# Mutating an antibody Fv against a heme biosynthesis enzyme

The target is an enzyme of heme biosynthesis from Cytophagales, possibly a single domain of it.

Target sequence: MANLNRISQLLDYINEDPDDPFNFYALAIEYQQQDKNRAKEYFELLLERFPLYLPTYFHAAVCFIEWQEFAKAGQIYKKGITLAQQQGNQHAERELRNAYLNFQLEYED

Starting Fv, with its heavy chain (HC) and light chain (LC) each numbered sequentially: VH: EVQLVESGGGLVQPGGSLRLSCAASGYTFEDYAIHWVRQAPGKGLEWIGGINPYLDSTIFSPKFKGRFTISADTSKNTAYLQMNSLRAEDTAVYYCARRSNAFYTDYWGQGTLVTVSS VL: DIQMTQSPSSLSASVGDRVTITCRASSSEIGAFLHWYQQKPGKAPKLLIYSASKLASGVPSRFSGSRSGTDFTLTISSLQPEDFATYYCQQNFLKSTFGQGTKVEIK

The two are predicted to dock like this:
């Protein structure tokens, strides 16, 4: 059973503040548990409309791996690492670099 | 001032190909998506697709996926619409438009006419 | 895909008339992500209303938008000579869809 009340509430928040990427991100996470097609679409929206929203990159890369779009997932990791560097976020950079290394070992060569 | 200028329209035969350009200025090109919309003579607006230049990621109307491709060159602040296997029904004015982060299209080019005719 | 059904396809009106144009979305998922554009012959579309009800910069206050569920309305409270044009709704929550257009003609 989907969290229909939470999804409805997040859609209301998005209508109130369409410039806040957090609400779209929360919605993508909510759908990831129950509708992977919808989750991927929301992560694509986040990457398109909010490319500077760093939290997107880790989860979007995982989403594209689940869809076996490995070239795209690698792109997302590399962009996320560059963005984390530009924002001075050492914790996120380390997490993204570790995830990218594990991705390379498992899905590339 | 934000400006979008389409170019590359013209007369082409059925089965031919054409690449349209959308030169953007007055803003940071990578921060906004560029979308393509067409309008056949006397008809309504039809969304084709768009590109996020930051990630080079595209989204398409299912109608156009496969025949049309969208790309961007961030060094030239330019988006492209590559159209292949053109048909008479592809005759239209082609607009590029910038999508704001609040999801509306805030700036439009003036359009470039593509005529597909023998 | 989310479909937008716009009505009427055309209407005739006089200067000073109140004009109402509607769009219905096939899904409530779009919320308020519906926008209204005006287009005059030979020109690119111009944004009038965004997010169902917010007036775009420089647009006269005689234009207003409203939403009730999946039904969206553009209203011109007192039609002016420069308002004779074709009007389109657009949803663009995920992908984008335009309504079929409404031509507003002089009576």
């Amino acid at each position: 059973m989907a969290n229909l009340n939470r999804i409805s509430q997040l859609l209301d928040y998005i209508n109130e503040d369409p410039d806040d990427p957090f609400n779209f991100y929360a919605l993508a996470i909510e759908y990831q548990q129950q509708d992977k097609n919808r989750a991927k679409e929301y992560f694509e929206l986040l990457l398109e409309r909010f490319p500077l929203y760093l939290p997107t990159y880790f989860h979007a890369a995982v989403c594209f791996i689940e869809w076996q779009e490995f070239a795209k997932a690698g792109q997302i990791y590399k962009k996320g690492i560059t963005l984390a560097q530009q924002q001075g976020n050492q914790h996120a950079e380390r997490e993204l670099r570790n995830a990218y290394l594990n991705f390379q070992l498992e899905y590339e060569d | 001032e934000v400006q979008l200028v389409e170019s590359g329209g013209g007369l082409v035969q059925p089965g031919g190909s054409l690449r349209l350009s959308c030169a953007a200025s007055g803003y940071t090109f990578e921060d906004y998506a560029i979308h393509w919309v067409r309008q056949a003579p006397g008809k309504g607006l039809e969304w084709i697709g768009g590109i996020n230049p930051y990630l080079d990621s595209t989204i398409f109307s299912p109608k156009f996926k496969g025949r049309f491709t969208i790309s961007a060159d961030t060094s030239k602040n330019t988006a492209y619409l590559q159209m292949n296997s053109l048909r008479a029904e592809d005759t239209a004015v082609y607009y590029c438009a910038r999508r704001s982060n609040a999801f509306y299209t805030d700036y439009w080019g003036q359009g470039t006419l593509v005529t597909v005719s023998s | 895909d989310i479909q937008m059904t716009q009505s009427p396809s055309s209407l005739s009106a006089s200067v000073g008339d109140r004009v109402t144009i509607t769009c219905r979305a096939s899904s409530s998922e779009i919320g308020a992500f519906l926008h209204w554009y005006q287009q005059k012959p030979g020109k690119a579309p111009k944004l009038l209303i965004y997010s169902a009800s917010k007036l775009a910069s420089g647009v006269p206050s005689r234009f207003s938008g409203s939403r009730s569920g999946t039904d969206f309305t553009l209203t011109i409270s007192s039609l002016q000579p420069e308002d004779f044009a074709t009007y389109y709704c657009q949803q663009n929550f995920l992908k984008s869809t335009f309504g079929q257009g409404t031509k507003v003609e002089i009576k």

All structures and effects described here come from computational prediction, not measurement, and real binding may differ.

## LC F33S

After LC F33S, the binder is predicted to lose affinity relative to the template, the best design so far, which here is the starting Fv. The mutation replaces an aromatic ring in CDR-L1 with a small polar side chain. Neither design can be placed reliably on the target, so the loss cannot be traced to a contact.

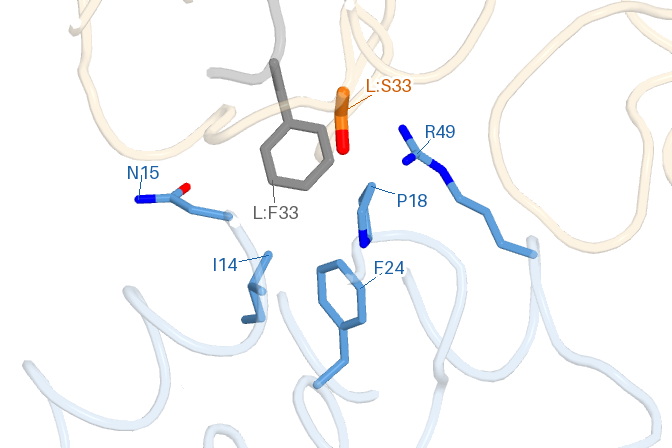
LC F33S near target I14, N15, P18, F24 and R49, with the old side chain in gray, the new one in orange and target residues in blue. In every panel, a dashed line is a polar contact in that particular model; some don't hold up in repeat predictions, and the text doesn't count them.

## LC E29S

If the binder is given LC E29S, it is predicted to bind the target worse. Serine shortens this CDR-L1 side chain and removes its negative charge. The binding orientation remains uncertain, leaving open which change matters.

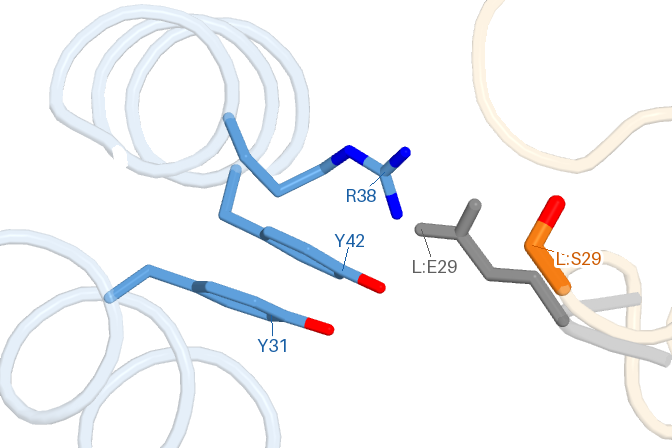
LC E29S with target Y31, R38 and Y42.

## LC N92D

LC N92D is expected to weaken binding. Aspartate has nearly the shape of asparagine, but brings a charge into CDR-L3 and lacks the amide's hydrogen bond donor. Without a dependable model of either complex, the cause is unresolved.

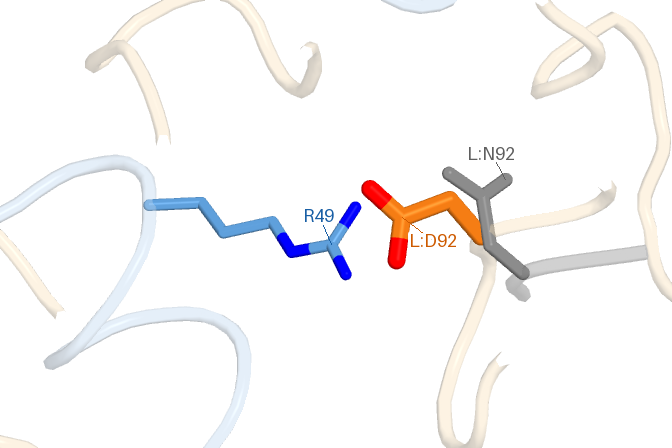
LC N92D with target R49.

## LC F33M

With LC F33M, predicted affinity falls below that of the template. Methionine keeps this CDR-L1 position hydrophobic but trades a flat ring for a flexible chain. The complex is again poorly defined, though the result suggests that hydrophobicity alone is not enough.

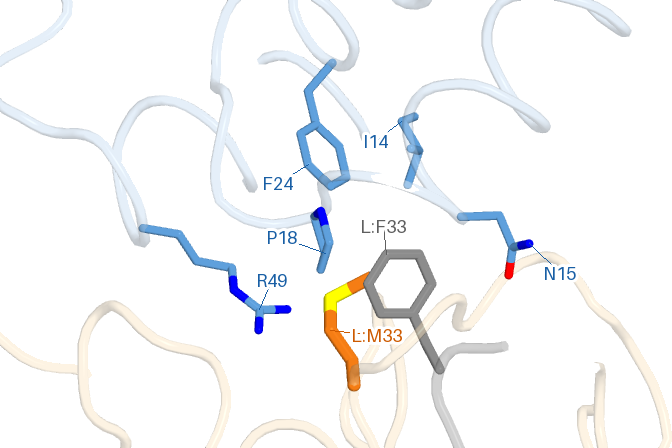
LC F33M with target I14, N15, P18, F24 and R49.

## LC F33Y

Given LC F33Y, the binder is predicted to bind less well. Tyrosine retains the ring and adds only a hydroxyl group. No trustworthy contacts are available to explain the loss, but phenylalanine is now favored over a small polar residue, a flexible nonpolar one and its closest aromatic relative.

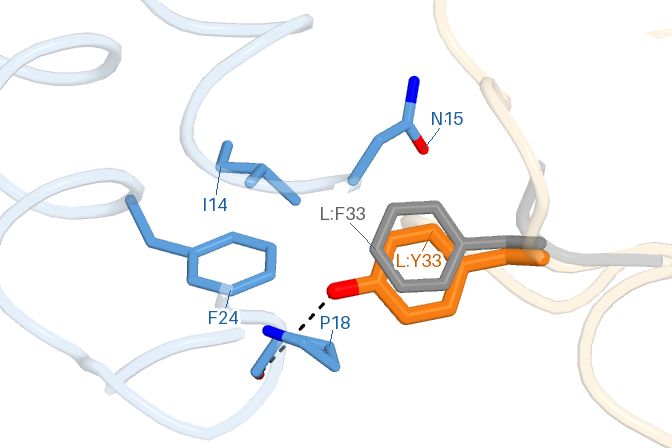
LC F33Y with target I14, N15, P18 and F24.

## LC E29D

LC E29D is expected to reduce affinity. Aspartate preserves the charge on a side chain one carbon shorter. Since serine also fares worse, the reach of glutamate may matter, although the placement is too uncertain to confirm this. The starting Fv remains the template.

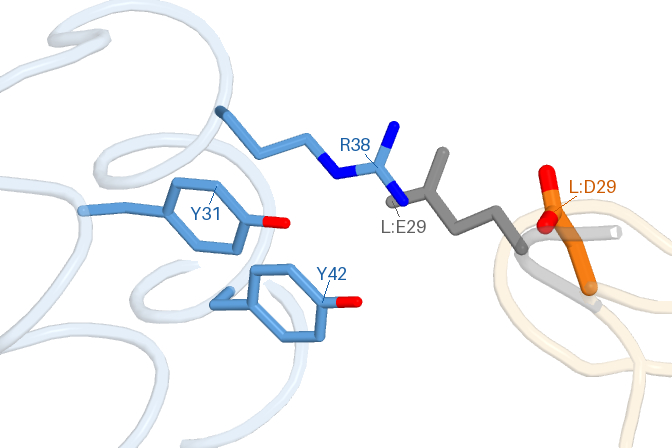
LC E29D with target Y31, R38 and Y42.

## HC Y104R

After HC Y104R, the binder shows a predicted gain in affinity over the template. An aromatic residue in CDR-H3 becomes a flexible, positively charged one, and the Fv now settles into an interpretable position on the target.

HC R104 itself makes no consistent contact with the target, so no direct interaction explains the gain. It may alter the loop's conformation or complement the target's overall negative charge. This variant becomes the template.

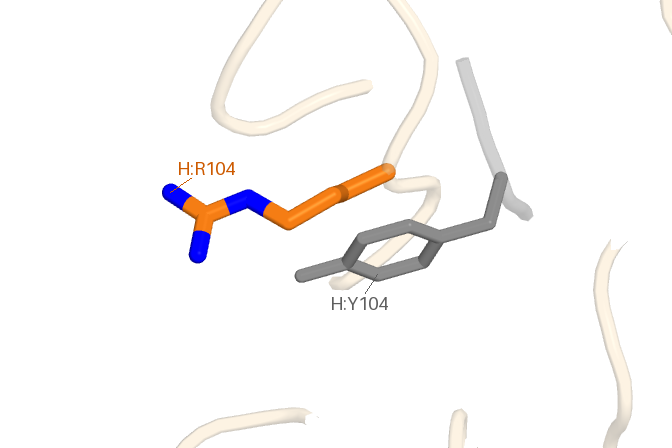
HC Y104R, with no target residue close enough to be drawn.

## HC D31L

If the binder is given HC D31L, it is predicted to bind the target better. In the template, this CDR-H1 aspartate only grazes P51 and L52 in a target loop. Leucine rests directly against target L52.

Proline and leucine side chains offer a carboxylate no polar partner, whereas a second leucine can shield nonpolar surface from water. That better match probably accounts for the gain. The mutation joins HC Y104R in the template.

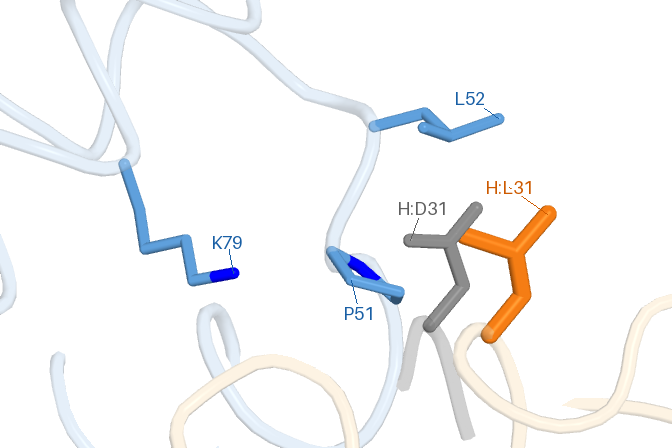
HC D31L with target P51, L52 and K79.

## LC K54N

LC K54N is expected to leave binding about as it is. The CDR-L2 lysine lies against target P18, while the shorter asparagine finds no lasting partner.

Elsewhere, LC L94 loses contact with target E41, but CDR-H2 gains contacts: HC Y54 with target L52, HC L55 with target Y57, and HC S57 with target E48. These changes may offset one another, or the lysine may simply contribute little. The template keeps LC K54.

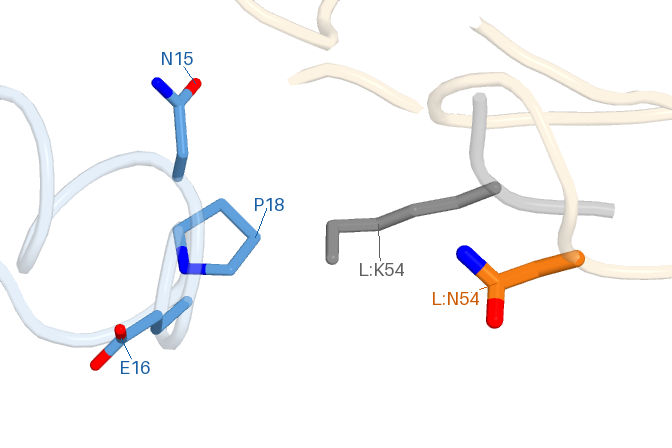
LC K54N with target N15, E16 and P18.

## LC N92L

After LC N92L, the binder is predicted to suffer a large loss in affinity. Both asparagine and leucine form a backbone hydrogen bond with target R49, so the local contact does not explain the drop.

The visible changes involve the other chain. HC A102 moves off target F50 and onto target D19, HC R104 forms a salt bridge with that same aspartate, and HC Y54 gains a hydrogen bond to the backbone of target K79. Since both aspartate and leucine fare worse at LC 92, the neutral amide may help organize the neighboring loops. The template retains asparagine.

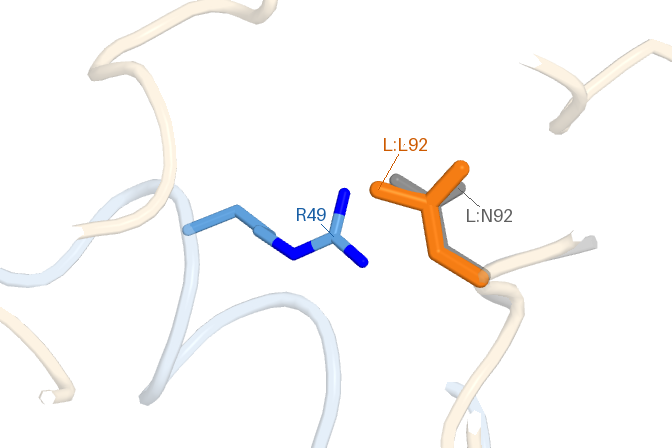
LC N92L with target R49.

## HC S57R

With HC S57R, the binder is predicted to bind the target worse. The CDR-H2 serine makes only a glancing contact with target K72, while arginine forms a salt bridge with target E44.

The new contact looks favorable and does not account for the loss. An exposed salt bridge often barely repays the cost of desolvating its charges and immobilizing a long side chain, and the nearby target K72 may also repel arginine. Serine stays in the template.

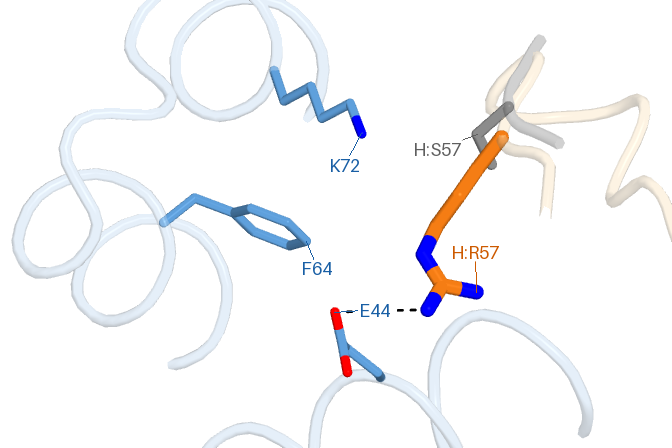
HC S57R with target E44, F64 and K72.

## HC N52D

HC N52D is expected to weaken binding greatly. The CDR-H2 asparagine sits against target E48, and with aspartate in its place the Fv no longer adopts a well-defined position on the target.

Repulsion is the likely cause, because the mutation puts a carboxylate where it would face another. A substitution that is conservative in shape can be drastic in charge. The template is unchanged.

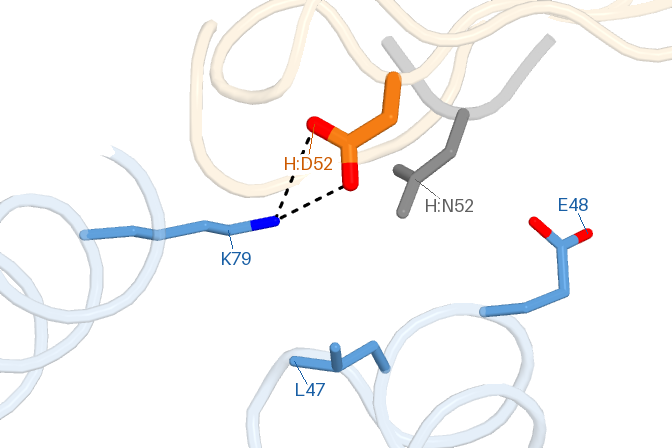
HC N52D with target L47, E48 and K79.

## LC I30P

After LC I30P, the binder is predicted to gain affinity over the template. Neither isoleucine nor proline at this CDR-L1 position engages the target consistently, but the contacts of nearby residues shift. LC E29 gains a hydrogen bond to target Y42, and LC F33 leaves target I14 and meets target L45. In CDR-L3, LC F93 loses a backbone hydrogen bond with target R49.

Proline restricts backbone rotation, so it may hold CDR-L1 in a shape that presents its other side chains more effectively. The mutation is carried forward in the template.

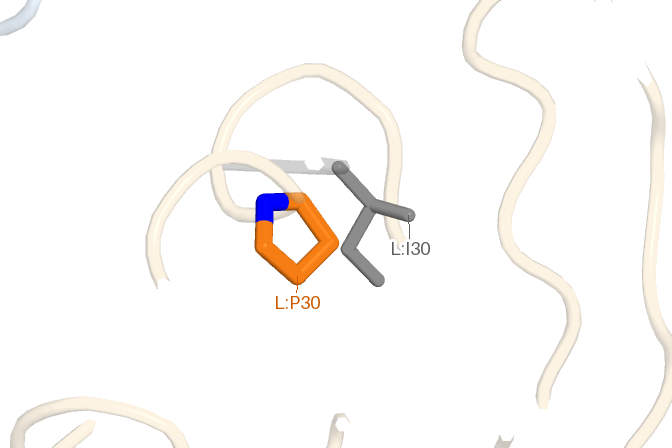
LC I30P, with no target residue close enough to be drawn.

## LC F93L

If the binder is given LC F93L, it is predicted to bind less well. The CDR-L3 phenylalanine spans E41, Y42 and L45 on a target helix, whereas leucine reaches only Y42. In CDR-H3, HC F103 gains contact with target R49, but HC A102 no longer rests against that residue and HC N101 loses its hydrogen bond to target D19.

The broad ring appears to cover a surface that the smaller leucine cannot. The template keeps phenylalanine.

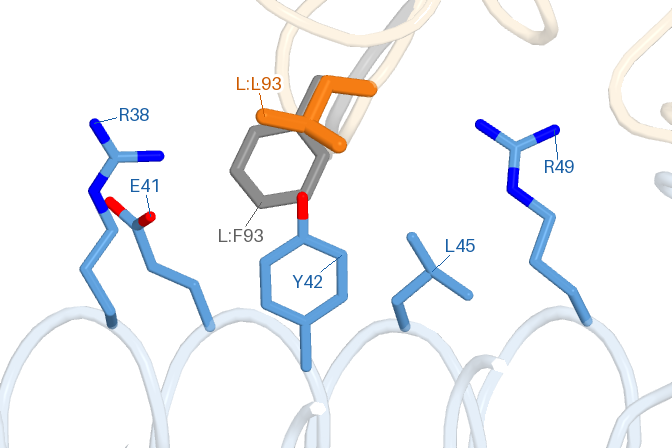
LC F93L with target R38, E41, Y42, L45 and R49.

## HC R99D

HC R99D is expected to weaken binding. The CDR-H3 arginine forms a salt bridge with target E48 while lying against target R49, despite their like charges. Aspartate reverses this arrangement and pairs with R49.

Target E48 then loses more than its salt bridge: its contact with HC A33 and its hydrogen bond with HC H35 also disappear. HC N101 gives up its hydrogen bond to target D19. New contacts from HC N101 to target F50 and HC A102 to target P18, along with a salt bridge from HC R104 to target D19, apparently do not compensate. Satisfying E48 seems to matter more than relieving the repulsion from R49, and the template retains arginine.

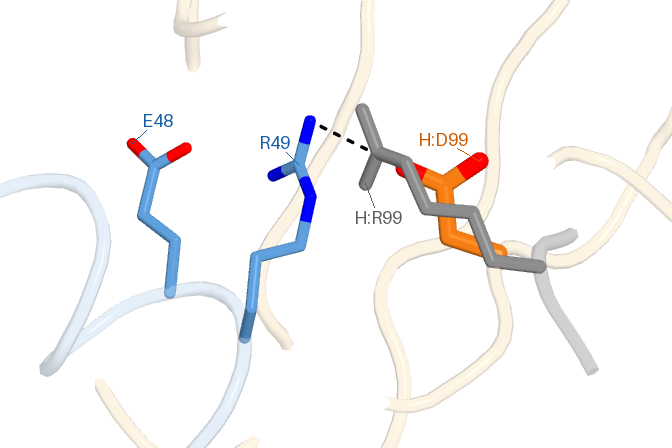
HC R99D with target E48 and R49.

## The resulting design

The best design carries HC D31L, HC Y104R and LC I30P. It is predicted to bind far better than the starting Fv, and its interface is modelled with moderate confidence.

Final sequence: VH: EVQLVESGGGLVQPGGSLRLSCAASGYTFELYAIHWVRQAPGKGLEWIGGINPYLDSTIFSPKFKGRFTISADTSKNTAYLQMNSLRAEDTAVYYCARRSNAFRTDYWGQGTLVTVSS VL: DIQMTQSPSSLSASVGDRVTITCRASSSEPGAFLHWYQQKPGKAPKLLIYSASKLASGVPSRFSGSRSGTDFTLTISSLQPEDFATYYCQQNFLKSTFGQGTKVEIK

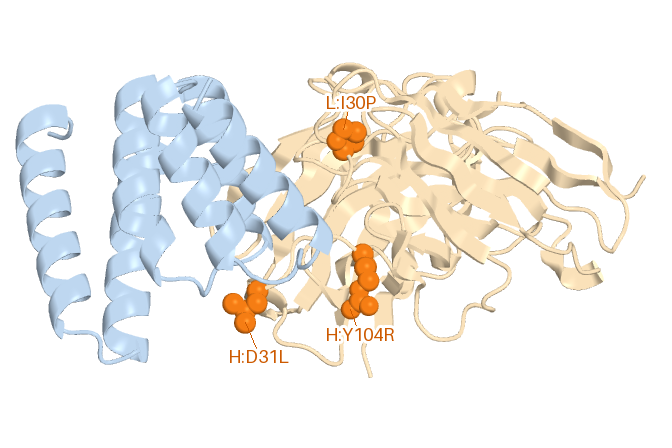
The whole final complex, with the target in pale blue, the binder in pale orange and the side chains that differ from the start as orange spheres.

## What this target wants from a binder

The predictions favor a binder organized around target E48 and R49. E48 is best served by a positive charge at HC 99, a hydrogen bond from HC H35, and neutral neighbors at HC A33 and HC N52. R49 forms hydrogen bonds with the backbone of HC A102 and LC N92, and the latter position prefers asparagine to aspartate or leucine.

The surrounding nonpolar surfaces favor hydrophobic side chains. LC F33 and HC F103 cover target F24 and L45, LC F93 and LC L94 lie along the helix bearing target E41 and L45, and HC L31 meets target L52. HC Y54 and HC L55, which were not varied, extend the interface toward target K79. Among the polar contacts, LC 29 favors a full-length glutamate, which reaches target R38 and Y42, while HC N101 hydrogen bonds to target D19. Arginine at HC 104 and proline at LC 30 appear to help indirectly.

The predictions argue against placing acidic residues beside target E48 or L52, replacing the phenylalanines at LC 33 and LC 93, and lengthening HC 57 to arginine. A new salt bridge is not in itself a sign of improvement, especially when it displaces the interactions around target E48.